# A minibinder against a DUF1330 domain-containing protein from Actinomycetes bacterium

Target sequence: MLYRTGDAMHYQMNFRSKLEESALDALIRELQRRGPFAEVGPVRIGPSAWSIELVPRSPGVVVGYASVAEFQSRACRHVEIDNVSRVDPSLQAASSW

Starting binder: SEEERIKEILEKYRGFINFAKQAIEEDGRENPLVIAFIEKMFEIILNDYMDQFGVKPEDVSDEFKEELKSQMLALLQ

Backbone model:
């Protein structure tokens, strides 16, 4: 048992994109509107490299493998995922302090 | 060449494939959610191959699909 209430699994993804920041923002907003998750980011981590978190849209929503697949499917050739990591929400809350 | 194209598309999706490998390690190869994810991953890669290289769906043989899937699955080892 790895979850607490409010600790629903979510993912941090590093990816590369040739899209300009405004176009990337538009893509991310569209994914947020349609998907089961809210995104935190994207945050630039290099010239064409970004980081984003896929978190549950609301308590009770599950963010699983399908959410990562949906992101890649919708982003298709605009995004190359470099890595994906499962994120412990309690560690995210700590950084907010 | 076809071999070069397969290598190119799989390298493009290396991070995505590595995530599938993590899912297998954490939740097991036989977990239905992992199985479904791997099948969806193959669909995404195949569709992008066709789009990226201008290959029509009717020109994609079953033999090609099996080869692409086999090479993708080898990366999950």
């Amino acid at each position: 048992m790895l979850y607490r209430t409010g600790d629903a699994m979510h993912y941090q993804m590093n990816f590369r994109s040739k899209l300009e920041e405004s176009a990337l923002d538009a893509l991310i907003r569209e994914l947020q509107r349609r998907g089961p998750f809210a995104e935190v980011g994207p945050v630039r981590i290099g010239p064409s490299a970004w980081s984003i978190e896929l978190v549950p849209r609301s308590p009770g929503v599950v963010v699983g493998y399908a959410s990562v697949a949906e992101f890649q499917s919708r982003a298709c050739r605009h995004v190359e995922i470099d890595n994906v990591s499962r994120v412990d929400p309690s560690l995210q809350a700590a950084s907010s302090w | 060449s076809e071999e070069e194209r397969i290598k190119e598309i799989l390298e493009k999706y290396r991070g995505f494939i590595n995530f599938a490998k993590q899912a297998i390690e954490e939740d097991g190869r036989e977990n239905p959610l992992v199985i479904a994810f791997i099948e969806k991953m193959f669909e995404i890669i195949l569709n992008d191959y066709m789009d990226q290289f201008g290959v029509k769906p009717e020109d994609v043989s079953d033999e090609f699909k099996e080869e692409l899937k086999s090479q993708m699955l080898a990366l999950l080892q």

All structures and effects on binding here come from a computer model, so they are informed guesses rather than measurements.

## Step 1: F to Y at position 19

Here F to Y at position 19 is examined. Predicted binding is diminished by it. F19, on the binder's first helix, nestles among the target's Y11, Y65, V68 and V84, while the tyrosine variant cannot be placed reliably. This greasy pocket probably has no room or partner for a hydroxyl. The starting binder remains the working design.

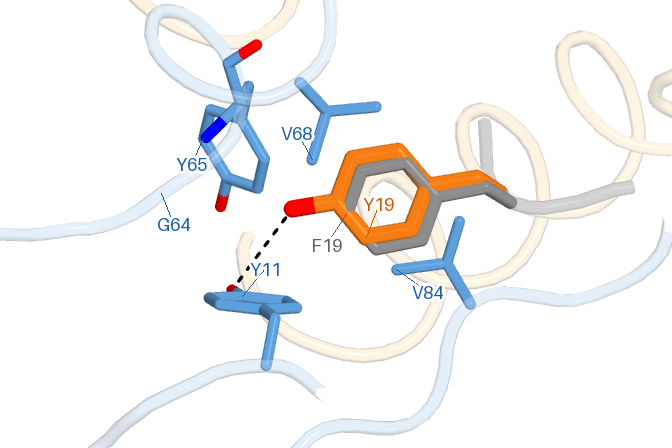
F to Y at position 19, with the old side chain gray, the new one orange and target Y11, G64, Y65, V68 and V84 blue. Throughout, dashed lines are the polar contacts of just the one model drawn; the description keeps to bonds found in a majority of the models.

## Step 2: Y to H at position 13

I'd call Y to H at position 13 a predicted winner for binding. Y13, on the first helix, rests against target Q72, whereas the smaller histidine meets C76. Salt bridges appear from binder E26 and D27 to target R86, and from binder K40 to target E70. Binder F16 loses target V68, and binder L33 and V34 lose target Y65. The new charge pairs may outweigh these losses. H13 joins the working design.

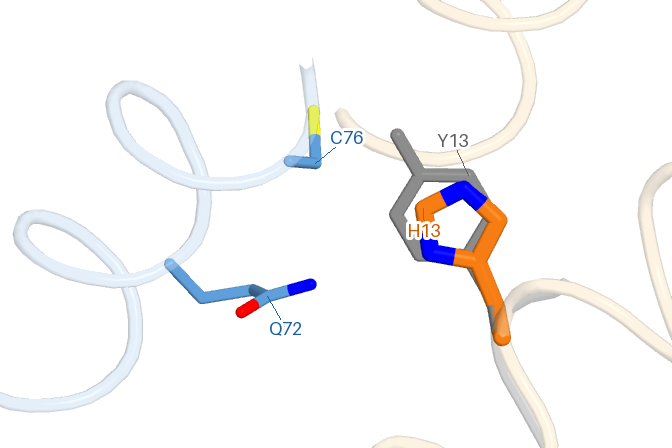
Y to H at position 13, with target Q72 and C76.

## Step 3: K to S at position 12, F to M at position 19

Honestly, the mutant with K to S at position 12 and F to M at position 19 looks like a big step backward in the model. Binder K12 lies along target E80, and F19 fills its pocket, but the variant has no dependable placement. Serine's short reach or the loss of the rigid ring could be responsible. Neither swap is kept.

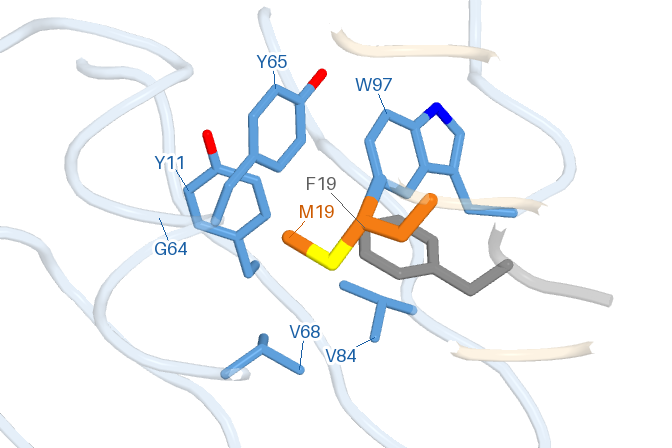
F to M at position 19, with target Y11, G64, Y65, V68, V84 and W97.

## Step 4: K to R at position 40, M to L at position 50

Let's talk about K to R at position 40 and M to L at position 50. Together they help predicted binding. On the second helix, K40 touches target A69 and pairs with E70, while arginine only grazes A69 and S73. Neither residue at position 50 holds a contact with the target. Binder L33 and V34 regain target Y65, which may help, but the swapped residues' own contacts don't explain the gain. Both enter the working design.

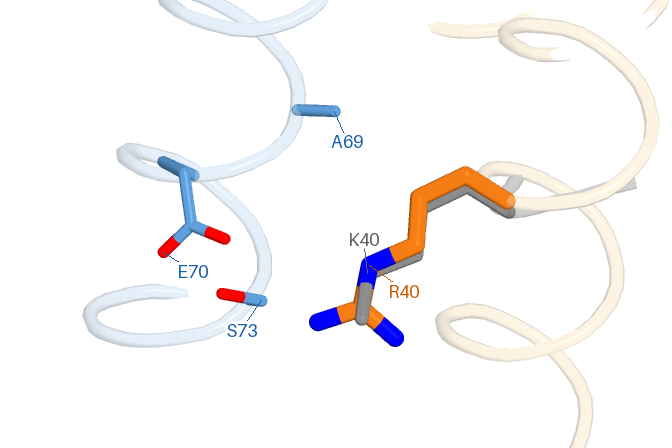
K to R at position 40, with target A69, E70 and S73.

## Step 5: A to F at position 23, D to W at position 48

Introduced into the binder, A to F at position 23 and D to W at position 48 give a predicted affinity that is badly compromised. A23, on the first helix, sits against target Y65, and D48, on the second, against target C76. The model finds no trustworthy fit for the variant, plausibly because one or both bulky rings crowd these spots. Both swaps are dropped.

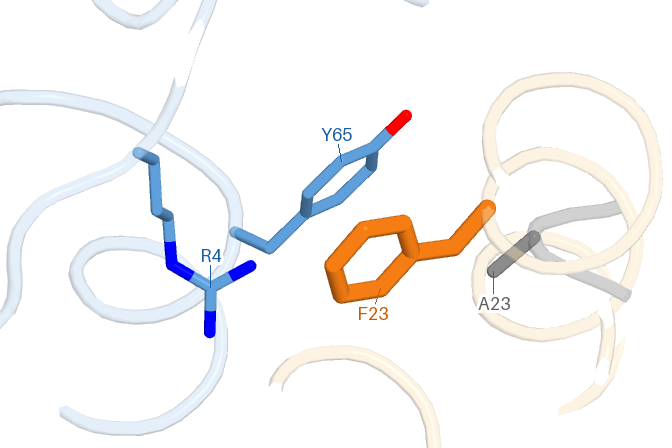
A to F at position 23, with target R4 and Y65.

## Step 6: K to A at position 12, V to G at position 34

Here K to A at position 12 and V to G at position 34 are examined. Modelled binding is greatly diminished. Binder K12 hydrogen bonds to the backbone of target C76 and leans on E80, while binder V34 touches target Y65. The variant's placement is uncertain. Alanine cannot make that hydrogen bond, and glycine may loosen the second helix. The working design stands.

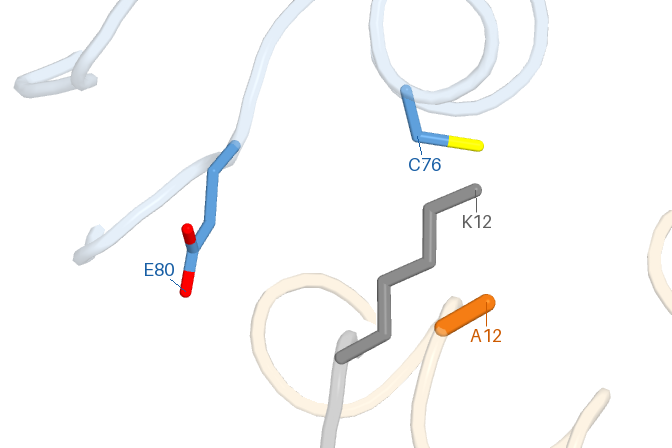
K to A at position 12, with target C76 and E80.

## Step 7: A to R at position 23, R to Q at position 40

I'd call A to R at position 23 with R to Q at position 40 a heavy loser for predicted binding. R23 still touches target Y65 but brings a positive charge near target R86, which likely repels it. Q40 rests on target A69, which R40 only skims. Binder F16 loses target I81, and binder Q22 loses its hydrogen bond to the backbone of target V84. Neither swap stays.

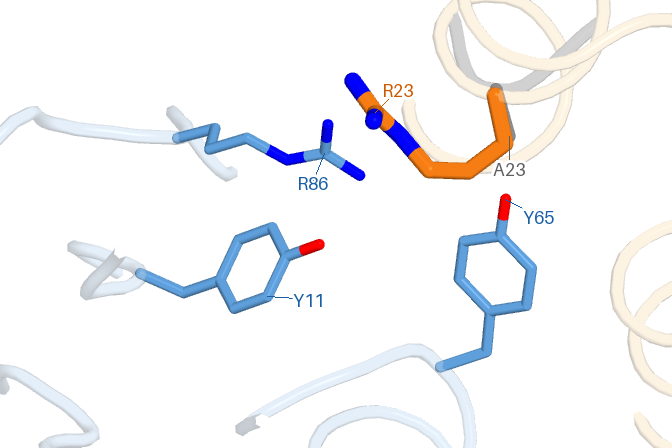
A to R at position 23, with target Y11, Y65 and R86.

## Step 8: F to Y at position 16, D to F at position 27

Honestly, the mutant with F to Y at position 16 and D to F at position 27 looks like a major setback in the prediction. On the first helix, F16 covers target V68, A69, Q72 and I81, but tyrosine keeps only Q72. D27 hydrogen bonds to target Y65 and pairs with R86, whereas phenylalanine just lies against V61 and Y65. Binder L33 gains target V62, and binder V34 loses target Y65. The new nonpolar contacts apparently cannot repay the losses, and the pair is discarded.

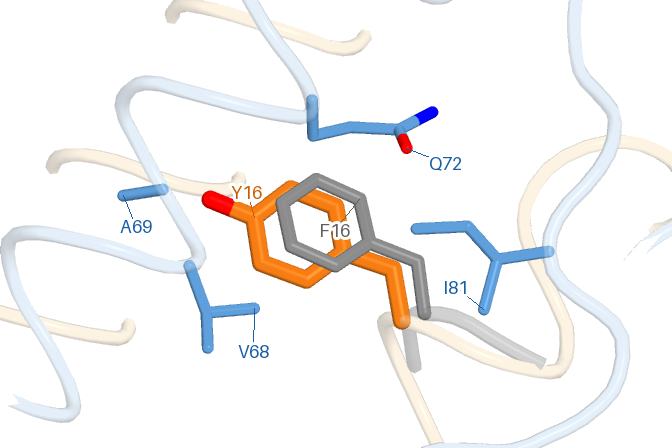
F to Y at position 16, with target V68, A69, Q72 and I81.

## Step 9: F to I at position 19, F to E at position 37

Let's talk about F to I at position 19 and F to E at position 37. They severely hurt predicted binding. Binder F19 occupies its pocket and F37, on the second helix, covers target Y65 and A69, but the variant has no convincing bound position. Losing both rings around target Y65 and putting a charge on a nonpolar patch are plausible causes. Both phenylalanines stay.

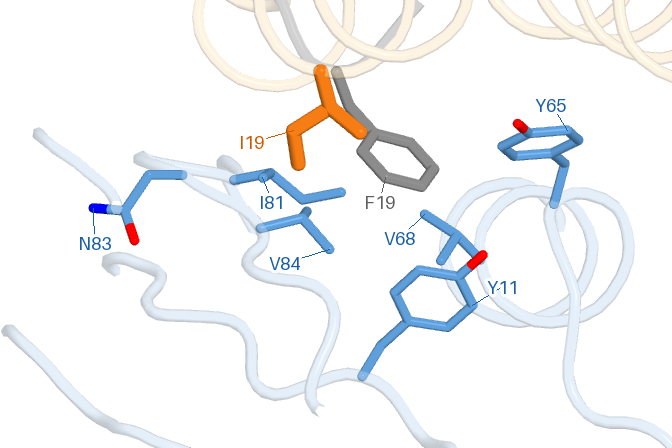
F to I at position 19, laid onto the earlier design's pose, with target Y11, Y65, V68, I81, N83 and V84.

## Step 10: D to P at position 62

Introduced into the binder, D to P at position 62 gives a predicted affinity that is roughly conserved. Neither residue at this third-helix position makes a lasting contact with the target, which probably explains the indifference. The working design keeps D62.

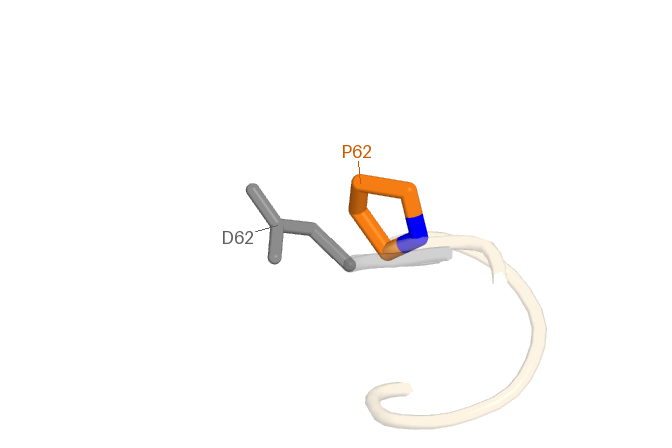
D to P at position 62, with no target residue close enough to draw.

## Step 11: H to Q at position 13, A to V at position 23

Here H to Q at position 13 and A to V at position 23 are examined. Predicted binding is diminished. Binder H13 brushes target Q72 and C76, while glutamine hydrogen bonds to Q72. Valine touches target Y65 as alanine does, but binder F16 loses target I81. The extra bulk at position 23 may nudge the helix enough to outweigh the new bond. Neither swap is kept.

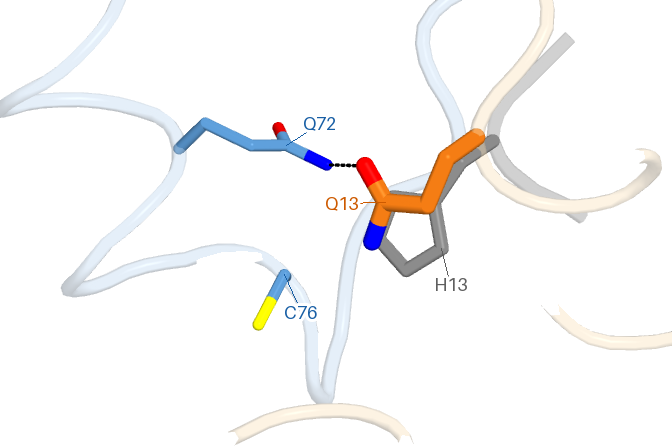
H to Q at position 13, with target Q72 and C76.

## Step 12: L to E at position 33, Q to E at position 52

I'd call L to E at position 33 with Q to E at position 52 a big winner for predicted binding. On the second helix, L33 presses against target Y65, which glutamate hardly reaches. Position 52 stays clear of the target either way. Binder D27 now also nestles against target Y65, and binder R40 forms a salt bridge with target E70. The benefit therefore seems indirect, and neither swap can take sole credit. Both join the working design.

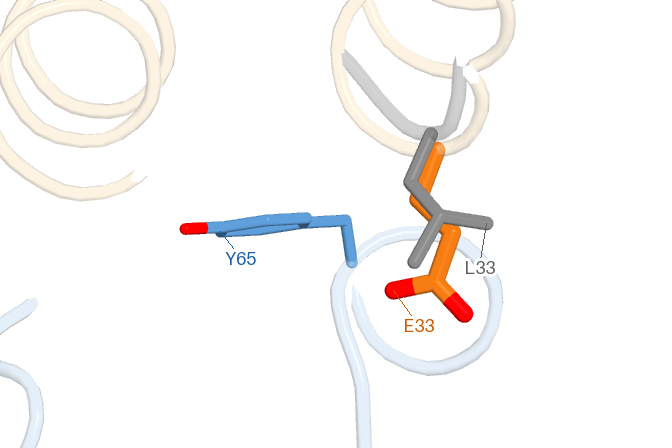
L to E at position 33, with target Y65.

## Step 13: A to E at position 36, R to K at position 40

Honestly, the mutant with A to E at position 36 and R to K at position 40 looks like a step backward in the model. Position 36, on the second helix, engages the target with neither residue. Binder R40 pairs with target E70, whereas lysine only rests on A69. The lost salt bridge is a likely cause, and both swaps are dropped.

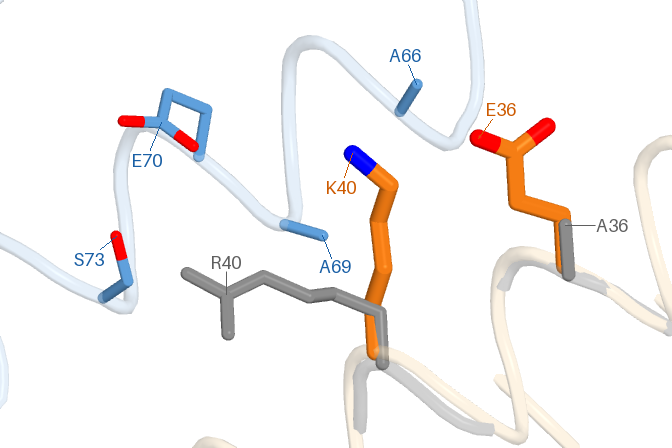
R to K at position 40 and A to E at position 36, with target A66, A69, E70 and S73.

## Step 14: E to L at position 26

Let's talk about E to L at position 26. It hurts predicted binding badly. E26, on the first helix, forms a salt bridge with target R86, which leucine can only lean against. Binder F16 loses target I81, binder Q22 its bond to target V84, and binder D48 its contact with target C76. Binder H13 settles against target C76, and binder R14 pairs with target D82 but nears the like-charged target R16. These scattered changes suggest that the salt bridge helps align the whole helix. E26 stays.

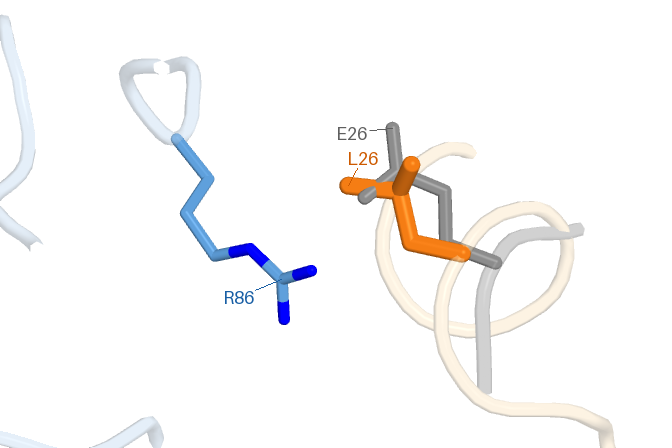
E to L at position 26, with target R86.

## Step 15: R to K at position 40, Q to E at position 71

Introduced into the binder, R to K at position 40 and Q to E at position 71 give a predicted affinity that is compromised. Position 71, on the third helix, has no persistent target contact before or after. Lysine again trades the salt bridge with target E70 for contact with A69, while binder I44 gains target C76. Lysine does reach E70 in step 2, so arginine's apparent advantage may depend on its surroundings. The working design is unchanged.

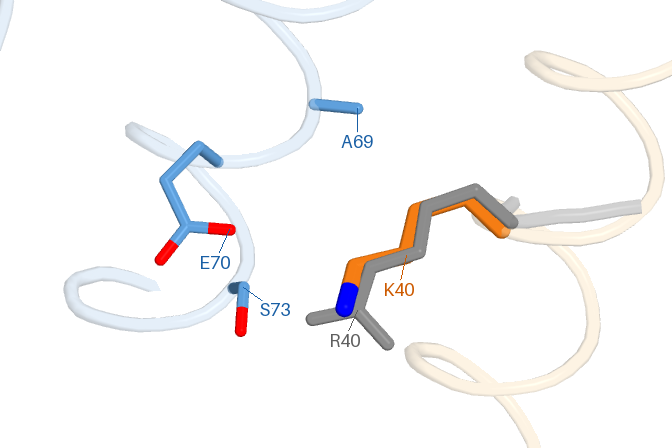
R to K at position 40, with target A69, E70 and S73.

## Step 16: E to K at position 11

Here E to K at position 11 is examined. Predicted binding is enhanced by it. Neither residue at this first-helix position keeps in touch with the target, so contacts don't explain the gain. A longer-range effect of the reversed charge is possible. K11 enters the working design.

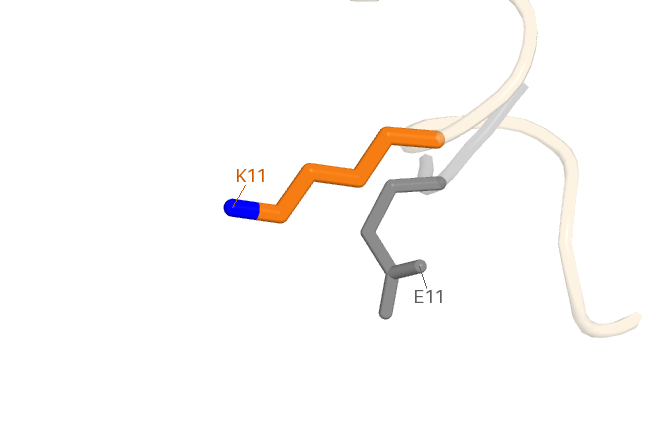
E to K at position 11, with no target residue close enough to draw.

## Step 17: F to V at position 16, F to L at position 19

I'd call F to V at position 16 with F to L at position 19 a serious loser for predicted binding. Binder F16 touches target A69, Q72 and I81, but valine retains only Q72. The binder moves, with L19 keeping the pocket contacts, adding target S85 and R86, and forming a backbone hydrogen bond with V84.

Binder H13 bonds to target Q72, and binder R14 pairs with target E80 while approaching target R16. However, binder K12 loses target E80, binder Q22 its bond to target V84, and binder D27 its snug fit against target Y65. The smaller side chains seem unable to hold the original arrangement, and neither is kept.

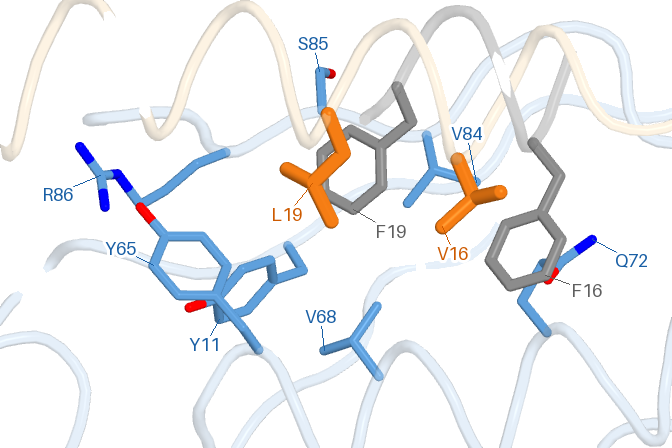
F to L at position 19 and F to V at position 16, with target Y11, Y65, V68, Q72, V84, S85 and R86.

## Step 18: F to L at position 19, D to E at position 51

Honestly, the mutant with F to L at position 19 and D to E at position 51 looks like a long step backward in the prediction. Leucine keeps target Y11, Y65 and V84 but misses V68. On the second helix, E51 preserves D51's salt bridge with target R77. Binder K12 loses target E80, binder F16 loses target I81, and binder Q22 trades its bond to target V84 for contact with R86. An underfilled pocket is the likelier cause, though the swaps are not separated. Both are dropped.

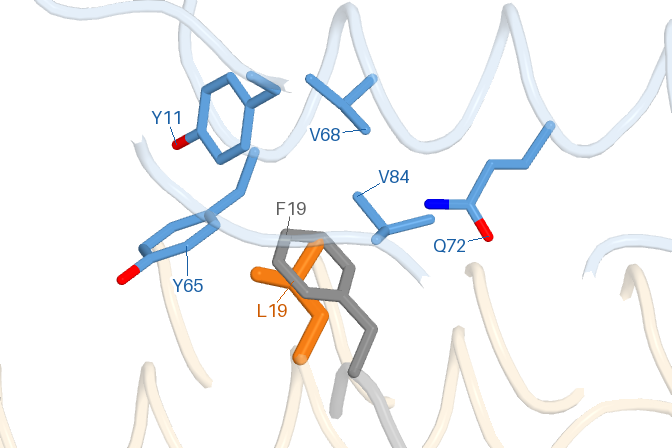
F to L at position 19, with target Y11, Y65, V68, Q72 and V84.

## The final design

The best design is the one from step 16, carrying K11, H13, E33, R40, L50 and E52. It is predicted to bind far better than the starting binder, with a confidently modelled interface.

Final sequence: SEEERIKEILKKHRGFINFAKQAIEEDGRENPEVIAFIERMFEIILNDYLDEFGVKPEDVSDEFKEELKSQMLALLQ

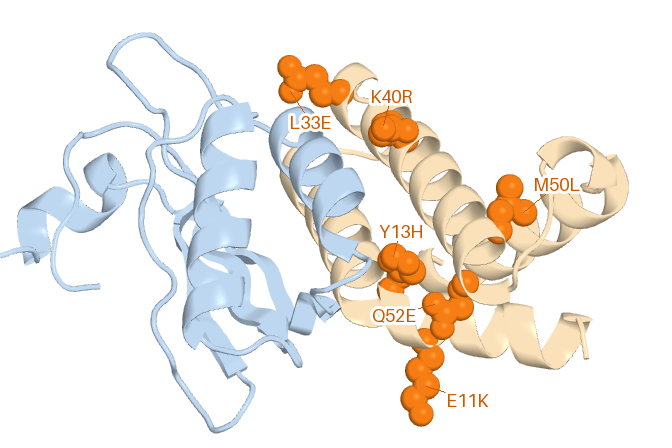
The final complex, with the target pale blue, the binder pale orange and side chains that differ from the start as orange spheres.

## What this target wants from a binder

The predictions favor a nonpolar center: phenylalanine at binder position 19 among target Y11, Y65, V68 and V84, at 16 against A69, Q72 and I81, and at 37 over Y65 and A69. Binder A23 provides a small side chain beside target Y65, and binder I44 a hydrophobic one against target A69 and S73.

Around this center, they favor complementary charges: binder E26 and D27 facing target R86, binder R40 facing target E70, and binder D51 facing target R77. Binder K12, Q22 and D27 hydrogen bond to the target's C76 backbone, V84 backbone and Y65, respectively, while binder D48 touches target C76. Histidine is preferred to tyrosine at binder position 13.

The predictions argue against replacing the central phenylalanines, enlarging A23, shortening K12, removing the acids near target R86 or placing a positive charge there. Much of this rests on paired swaps, with only F19 and E26 tested alone. Positions with little or no target contact also deserve attention, since swaps there accompany several predicted gains.